Designing a nanobody against a RelE/ParE family protein

The starting design is a nanobody that sits against the strands and loops of a RelE/ParE family plasmid stabilization protein from Capnocytophaga.

Target: MEIIWSKGAIRSLNATLKYWIKHNKSDAYSKKLYKMVSDELSNLSEKIESKVLVPFFEPDKILIDKKYSIFYKVNWENNELLIVRFWDNRRNPANLKLKIKEL

Starting nanobody: QVQLVESGGGLVQAGGSLRLSCAVSGRTFSKYPVGWFRQAPGKEREFVAGIYVSNGRTYVADSAKGRFTISRDNAKNSVYLQMDSLKPEDTALYYCAAERNPLDRSSGEIVIDRYWGQGTQVTVSS

Computed backbone of the complex, before any changes:
């Protein structure tokens, strides 16, 4: 399925990658993190397409390198894997707010 | 627009059975997973069981395994929750739900539309 990042999620990932480049004075961890994210999203996409995992009944987040969570949803109409949030697990969880329209 | 209507709740003695129905209207039934959730007074809403309507894959929460069975009837656009061996702790307001997650291509925002029925009360007396 096509993987689509929200504007907020891609900004958070990019900010994290930039932080580690500056902090470490090297791009080594940021390259590793980006590859982990890419590999995990490809695996997630395959599990959803093969019906091994059905988001909504099971957790709609994945853990990256024990430090980050990726929150995701599926647009079943268009077969799209939507990346809603890239979240640093050390942040205050009260600041993690998803905009859900209850109907 | 999706509408969900639950029915089949009621008062039943412990050890008894009930069958809940969720009638789903709108064009989305065959594309979306449909789930049953419940909420007891003073507790958070919790997942009970779900079915992926296109292929019939099901998932049942640990608290309900072996006692509850979820099924579907595509001709009637309906999802059923068969509840057997009911216990007083199963007492709750039962909701069926679906979730629609369109992408707003003009803004790049992901919209999370969660549809709920009005709920049907299940009360299990001892």
């Amino acid at each position: 399925m096509e993987i689509i990042w929200s504007k907020g999620a891609i900004r958070s990932l990019n900010a994290t990658l930039k932080y580690w480049i500056k902090h470490n004075k090297s791009d080594a961890y940021s390259k590793k993190l980006y590859k982990m994210v890419s590999d995990e999203l490809s695996n997630l996409s395959e599990k959803i397409e093969s019906k091994v995992l059905v988001p909504f009944f099971e957790p709609d987040k994945i853990l990256i390198d024990k430090k980050y969570s990726i929150f995701y949803k599926v647009n079943w109409e268009n077969n799209e894997l939507l990346i809603v949030r890239f979240w640093d697990n050390r942040r205050n969880p009260a600041n993690l707010k998803l905009k859900i329209k209850e109907l | 627009q999706v509408q969900l209507v639950e029915s089949g709740g009621g008062l039943v003695q412990a050890g008894g059975s009930l069958r809940l129905s969720c009638a789903v209207s709108g064009r989305t039934f065959s594309k979306y997973p449909v789930g049953w959730f419940r909420q007891a007074p003073g507790k958070e809403r919790e997942f009970v069981a779900g079915i992926y309507v296109s292929n019939g894959r099901t998932y049942v929460a640990d608290s309900a395994k072996g006692r509850f069975t979820i099924s579907r009837d595509n001709a009637k656009n309906s999802v059923y929750l068969q509840m057997d061996s009911l216990k007083p702790e199963d007492t709750a307001l039962y909701y069926c739900a679906a979730e629609r997650n369109p992408l707003d291509r003009s803004s790049g925002e992901i919209v999370i539309d969660r549809y709920w029925g009005q709920g049907t009360q299940v009360t299990v007396s001892s």

Every structure and outcome here is computed, and none has been measured. Numbering runs sequentially along each chain, and residues belong to the nanobody unless marked as the target's.

In CDR1, Pro33 rests against target Phe56, Phe57 and Trp76. CDR3 supplies most of the interface: Glu99 and Asn101 meet target Lys73, Ile110 covers target Leu82 and Val84, and the backbone from Ile112 to framework Trp116 pairs with the target's last strand.

1. What does I110V+D113E do, given that Ile110 touches target Ser6, Leu82 and Val84, and Asp113 touches target Leu103? Predicted binding is improved, making this the best design so far. Valine loses target Ser6, while Glu113 and Val111 both gain target Lys101. The longer glutamate may support the strand pairing, though neither substitution is tested alone.

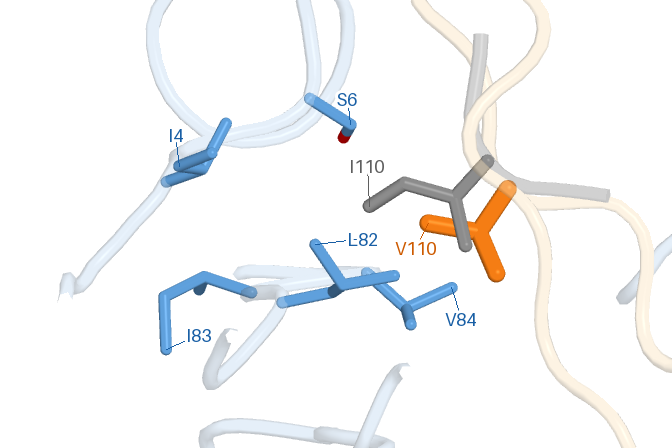
I110V near target Ser6, Leu82 and Val84, with the old side chain gray, the new one orange and target residues blue. In every panel, a dashed line is a polar contact in that particular model; the discussion ignores those that don't recur across predictions.

2. Tyr32 now hydrogen-bonds to target Glu77, and Val111 leans on target Lys101, so how does Y32L+V111P fare? It is predicted to impair binding and is dropped. Neither new residue keeps a steady contact, and Asn101 loses its bond to the backbone of target Val74. Leucine lacks tyrosine's hydroxyl, and proline may distort CDR3.

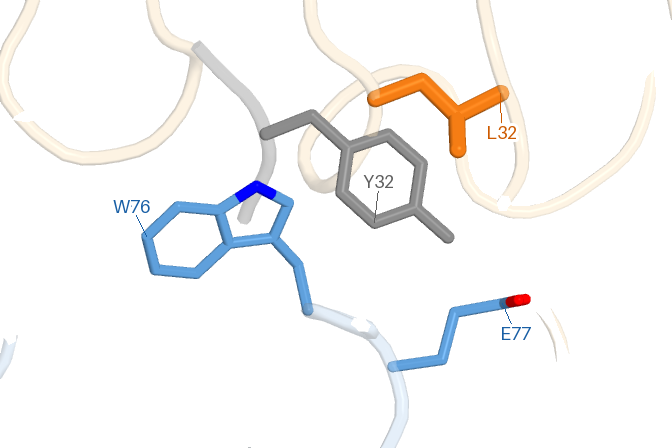
Y32L beside target Trp76 and Glu77.

3. What about P33E+E109S, where Pro33 lies on the target's aromatic patch and Glu109 bonds to target Gly8 and Arg85? Predicted affinity is much lower, and the mutant is discarded. Glu33 forms a salt bridge with target Lys73 and bonds to the backbone of target Phe57, while Ser109 holds nothing steadily. Placing a charge among aromatic rings is probably costly, as may be losing Glu109's bonds.

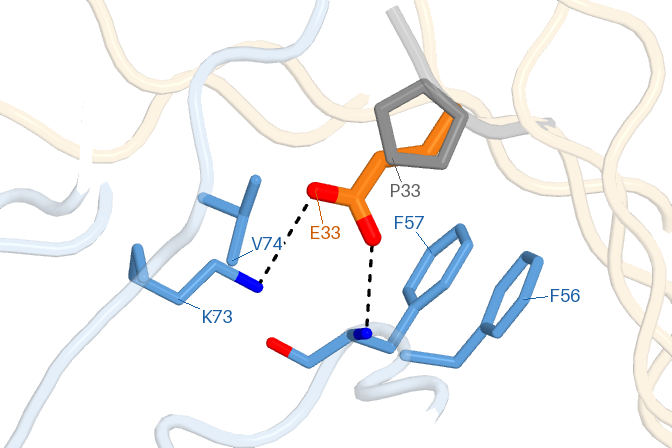
P33E near target Phe56, Phe57 and Lys73, with the old binder laid onto the new pose.

4. How does P33V+E109K fare, replacing the same ring-facing proline and the same glutamate paired with target Arg85? Predicted binding is reduced, so both original residues stay. Of the aromatic patch, Val33 retains only target Phe56, and Lys109 finds no steady partner. Proline's shape may matter beyond its hydrophobicity, although the charge reversal could also explain the result.

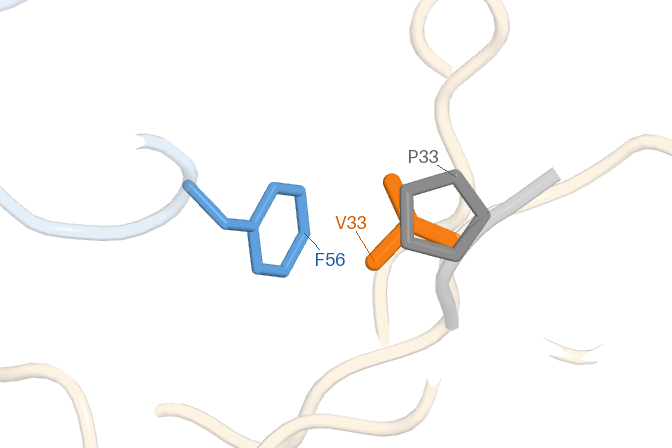
P33V beside target Phe56, with the old binder laid onto the new pose.

5. What follows from Y32L+R114Y, when Tyr32 bonds to target Glu77 and Arg114 forms a salt bridge with target Glu102? The pair is predicted to be strongly deleterious and is set aside. Tyr114 preserves the backbone pairing and reaches target Phe57, but cannot form the bridge. Leu32 only grazes target Glu77, which also loses its bridge to Arg100. These polar losses may outweigh the gains, even with Arg45 now meeting target Glu102.

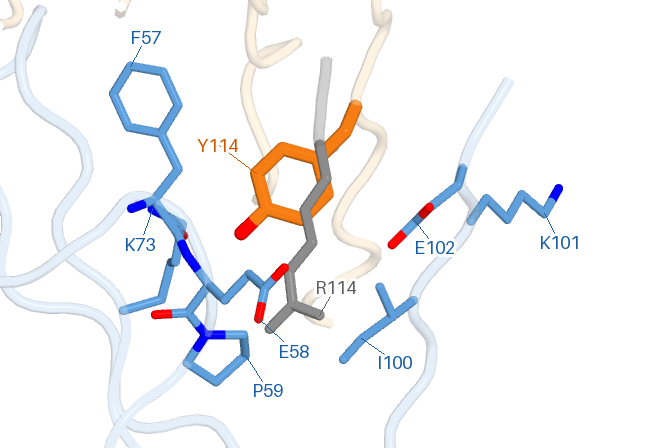
R114Y among target Phe57, Ile100, Lys101 and Glu102.

6. In CDR2, Tyr52 rests on target Trp76 and Asn55 brushes target Lys51; what happens with Y52D+N55D? Predicted binding is essentially unchanged, and the best design so far stands. Neither aspartate makes a lasting contact, which suggests that the old side chains contribute little here.

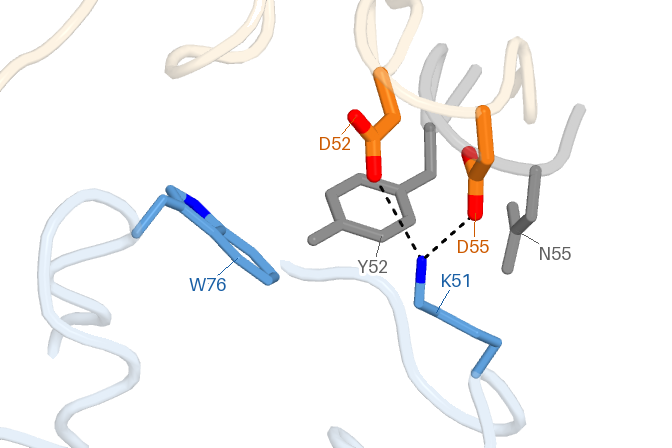
Y52D+N55D near target Lys51 and Trp76.

7. Val110 touches target Leu82 and Val84, and Ile112 touches target Lys73, Leu98 and Ile100. What does exchanging them through V110I+I112V do? Predicted affinity is lower, so the swap is not kept. Ile110 regains target Ser6, while Val112 keeps its backbone bonds but loses target Leu98. The shorter side chain at 112 plausibly fills its site less well.

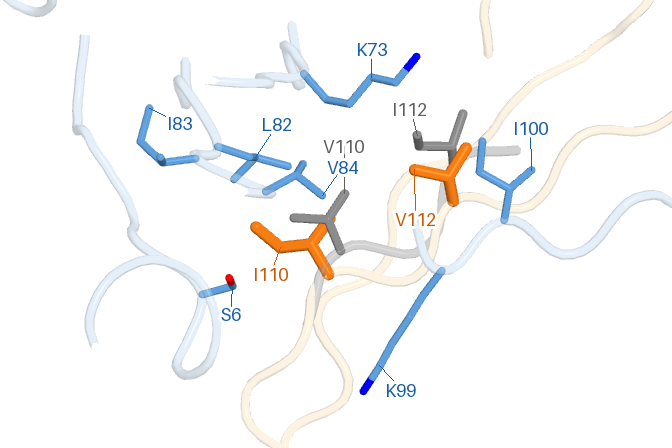
V110I+I112V among target Ser6, Lys73, Leu82, Val84 and Ile100.

8. Where does Y52I+P102E+V110I lead, with Tyr52 on target Trp76, Pro102 skimming target Asn75, and Val110 on target Leu82 and Val84? It is predicted to improve binding, and all three substitutions carry forward. Ile110 again reaches target Ser6, while Ile52 and Glu102 make only glancing contacts. Asn101 gains a backbone hydrogen bond to target Asn75 and Ile112 meets target Val84, although Tyr32 and Arg100 release target Glu77. CDR3 may be better seated, but no single substitution can take the credit.

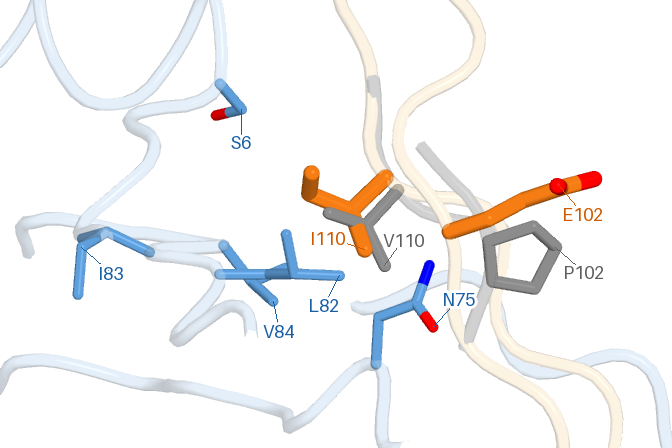
P102E+V110I near target Ser6, Asn75, Leu82 and Val84.

9. What would E99W+R114H+Y115I do, given that Glu99 pairs with target Lys73, Arg114 pairs with target Glu102, and Tyr115 lies on target Leu103? Predicted binding is reduced, and the mutant is dropped. Trp99 reaches target Phe56 and Trp76, His114 hydrogen-bonds to target Glu102, and Ile115 keeps tyrosine's contact. The new packing probably cannot repay the loss of both salt bridges and of Trp116's backbone pairing.

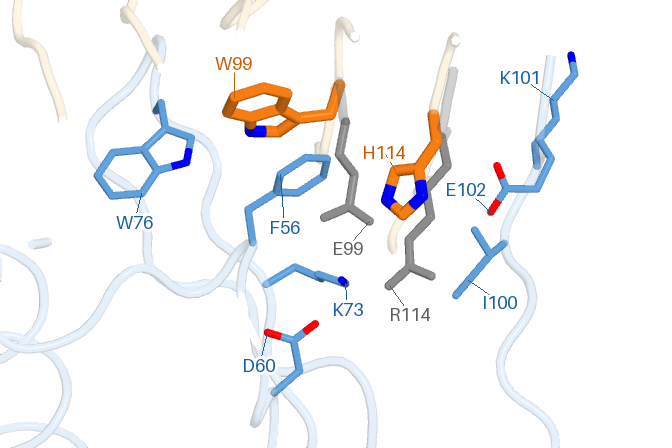
E99W+R114H among target Phe56, Lys73, Trp76 and Glu102.

10. Pro33 sits on the aromatic patch, Ile52 grazes target Val54, and Asn101 touches target Lys73 while bonding to target Val74 and Asn75. How does P33T+I52Y+N101F turn out? It is predicted to be deleterious and is not kept. Thr33 touches target Pro55 and Phe56, Tyr52 returns to target Trp76, and Phe101 retains only target Lys73. The lost hydrogen bonds at 101 may contribute, along with the disappearance of Glu99's salt bridge.

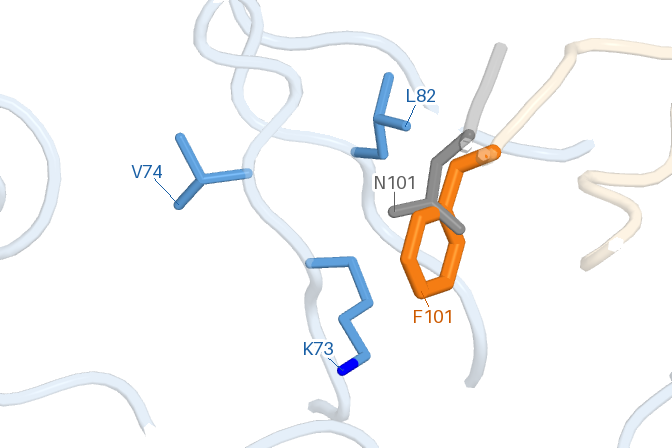
N101F beside target Lys73, Val74 and Leu82.

11. What comes of E109D+E113D+R114M, when Glu109 bonds to target Gly8, Glu113 touches target Lys101 and Leu103, and Arg114 bridges to target Glu102? The combination is predicted to be roughly neutral and is not adopted. Asp109 loses its hold and Asp113 keeps only target Leu103. Met114 preserves the backbone pairing and adds target Phe56, so nonpolar packing may offset the missing salt bridge.

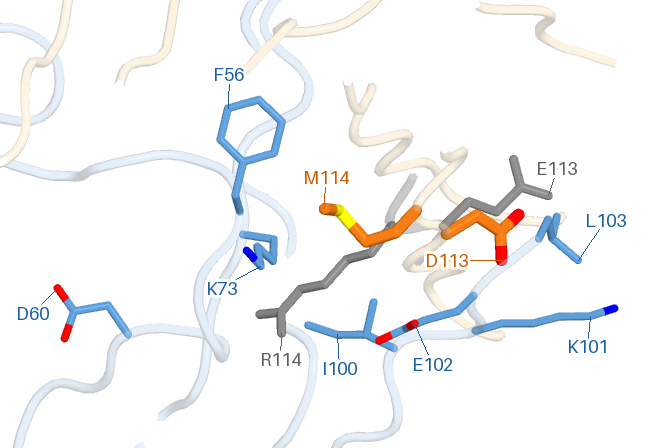
E113D+R114M near target Phe56, Ile100, Glu102 and Leu103.

12. With Tyr32 now lacking a steady partner and Arg57 lying against target Lys51, what does Y32E+R57L change? Predicted affinity stays about level, and the best design so far remains. Glu32 sits near the like-charged target Glu77, while Leu57 touches target Lys51 and Val54. These effects may be small, or they may cancel.

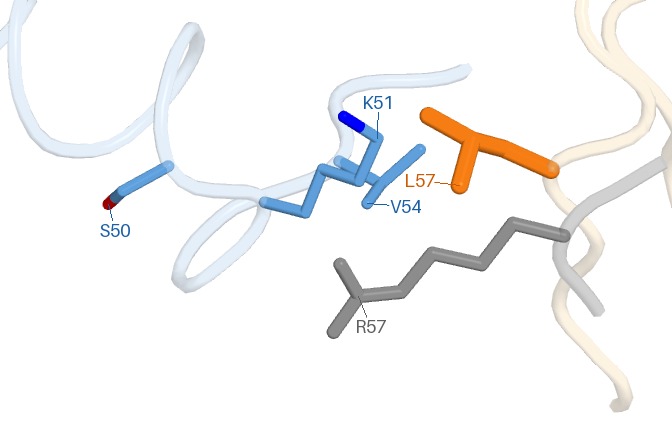
R57L beside target Ser50, Lys51 and Val54.

13. What about I52Y+N101L+I110A, which alters the light touch on target Val54, the bonds to target Val74 and Asn75, and the cover over target Ser6, Leu82 and Val84? Predicted binding is sharply reduced, and the mutant is discarded. The nanobody cannot be placed reliably, so contacts offer no explanation. Removing a polar group and hydrophobic bulk together may weaken two CDR3 anchors.

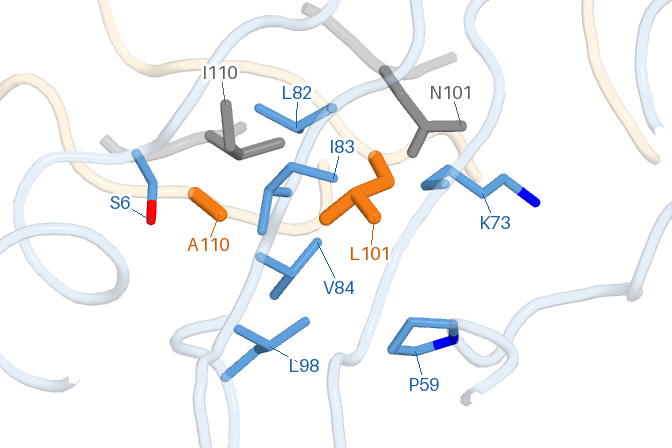
N101L+I110A with target Ser6, Lys73, Leu82 and Val84.

14. How does Y32K+N101H fare, replacing the unpartnered Tyr32 and the Asn101 that meets target Lys73, Val74 and Asn75? Predicted affinity is lower, so neither substitution stays. Lys32 gains a salt bridge with target Glu77, while His101 keeps target Lys73 and Val74 but loses the bond to target Asn75. The ring may shift the backbone away from that partner.

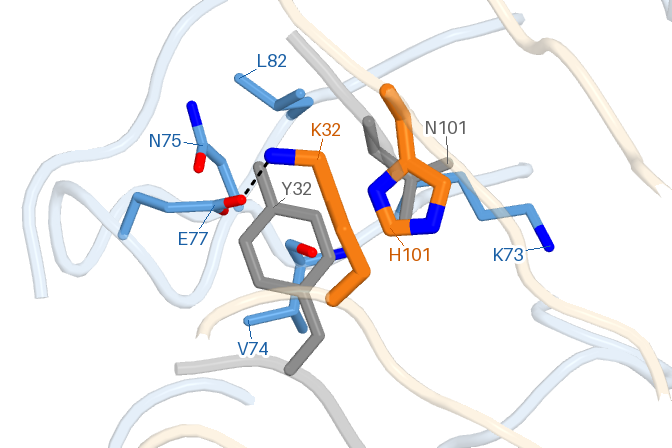
Y32K+N101H near target Lys73, Val74, Asn75 and Glu77.

15. And N101F+E113Y, with Asn101 bonded to that same target strand and Glu113 against target Lys101 and Leu103? This mutant is predicted to impair binding and is set aside. Phe101 spreads across target Lys73, Val74, Asn75 and Leu82 without hydrogen bonds, and Tyr113 keeps only target Lys101. Broader packing at 101 seems a poor trade for polar bonding, though Tyr113 may share the cost.

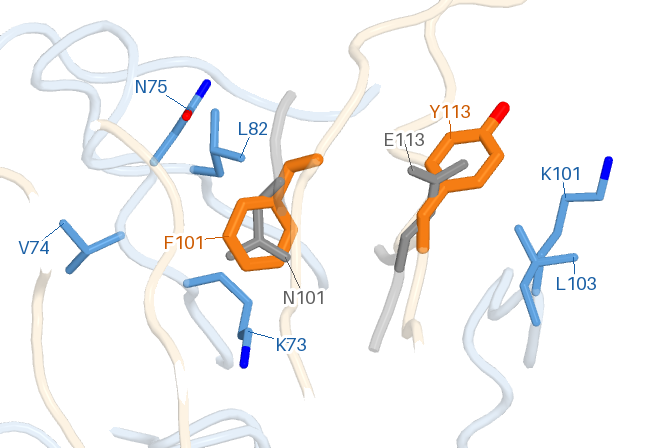
N101F+E113Y among target Lys73, Asn75, Leu82, Lys101 and Leu103.

16. What results from R57E+N101Y, given Arg57's contact with target Lys51 and Asn101's bonds to target Val74 and Asn75? Predicted binding is reduced, and the pair is dropped. Glu57 still touches target Lys51. Tyr101 lies on target Lys73 and Val74 without either bond, and Pro33 loses target Trp76. Bulk at 101 is again a likely cause.

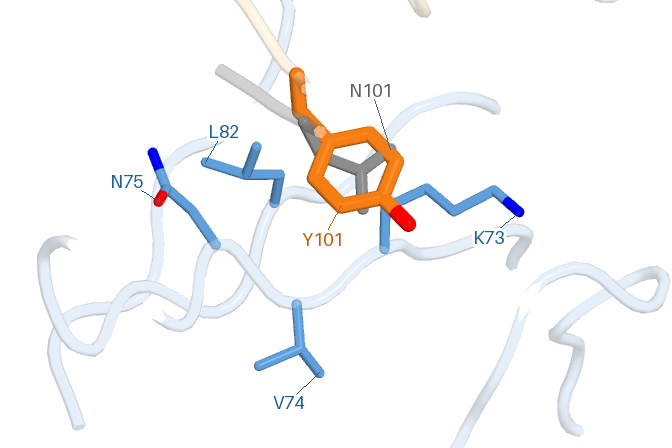
N101Y beside target Lys73, Val74, Asn75 and Leu82.

17. What does N101D+D104S do, when Asn101 meets target Lys73, Val74 and Asn75, and Asp104 has no steady contact? It is predicted to be beneficial and becomes the best design so far. Asp101 keeps target Lys73 and the backbone bond to target Asn75, but gives up target Val74; Ser104 remains unpartnered. Aspartate matches asparagine in size, and its charge may suit the nearby lysine, but the contacts alone do not explain the gain.

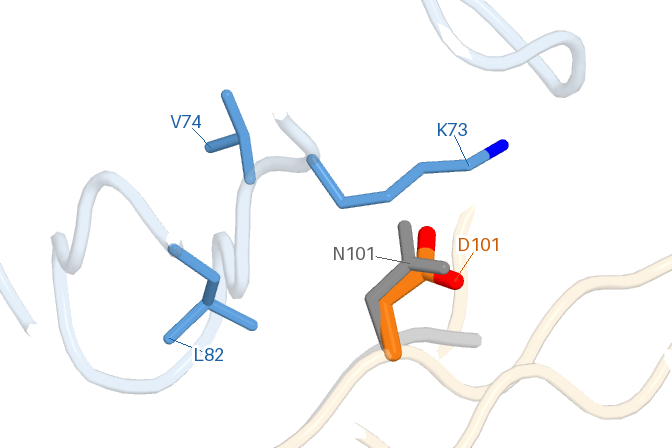
N101D beside target Lys73, Val74 and Leu82.

The best design overall is mutant 17, with predicted binding greatly improved over the start. It carries Y52I+N101D+P102E+D104S+E113 in place of the starting Tyr52, Asn101, Pro102, Asp104 and Asp113, with position 110 back at isoleucine.

Final nanobody: QVQLVESGGGLVQAGGSLRLSCAVSGRTFSKYPVGWFRQAPGKEREFVAGIIVSNGRTYVADSAKGRFTISRDNAKNSVYLQMDSLKPEDTALYYCAAERDELSRSSGEIVIERYWGQGTQVTVSS

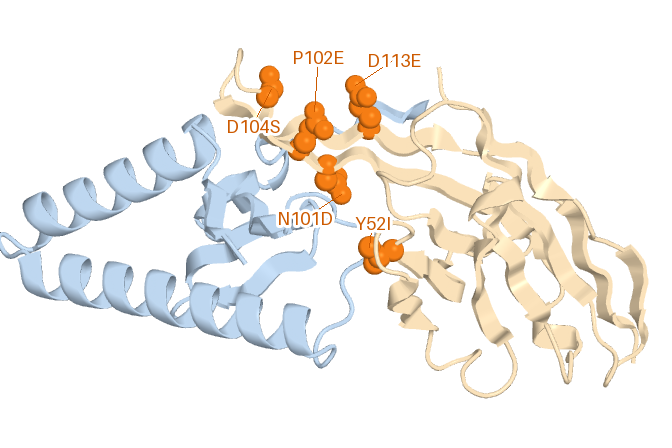
The final complex, with the target pale blue, the binder pale orange and side chains that differ from the start as orange spheres.

What, then, does this target want? Because substitutions always come in groups, each preference is an inference. The predictions favor backbone pairing from binder positions 112, 114 and 116 to target Lys101 and Leu103, supported by isoleucine at 112 and glutamate at 113. They favor isoleucine or valine at 110 over target Leu82 and Val84, and proline at 33 against the aromatic patch. Near target Lys73, they favor glutamate at 99 and a small polar residue, aspartate or asparagine, at 101. Position 114 suits a long, flexible side chain such as arginine or methionine, while 52, 55 and 57 appear tolerant.

The predictions disfavor rings or leucine at 101, replacing Pro33, and trimming the hydrophobic anchors to Ala110 or Val112. Mutants with proline at 111 or rings at 99 or 114 also have lower predicted affinity, even where they gain new contacts.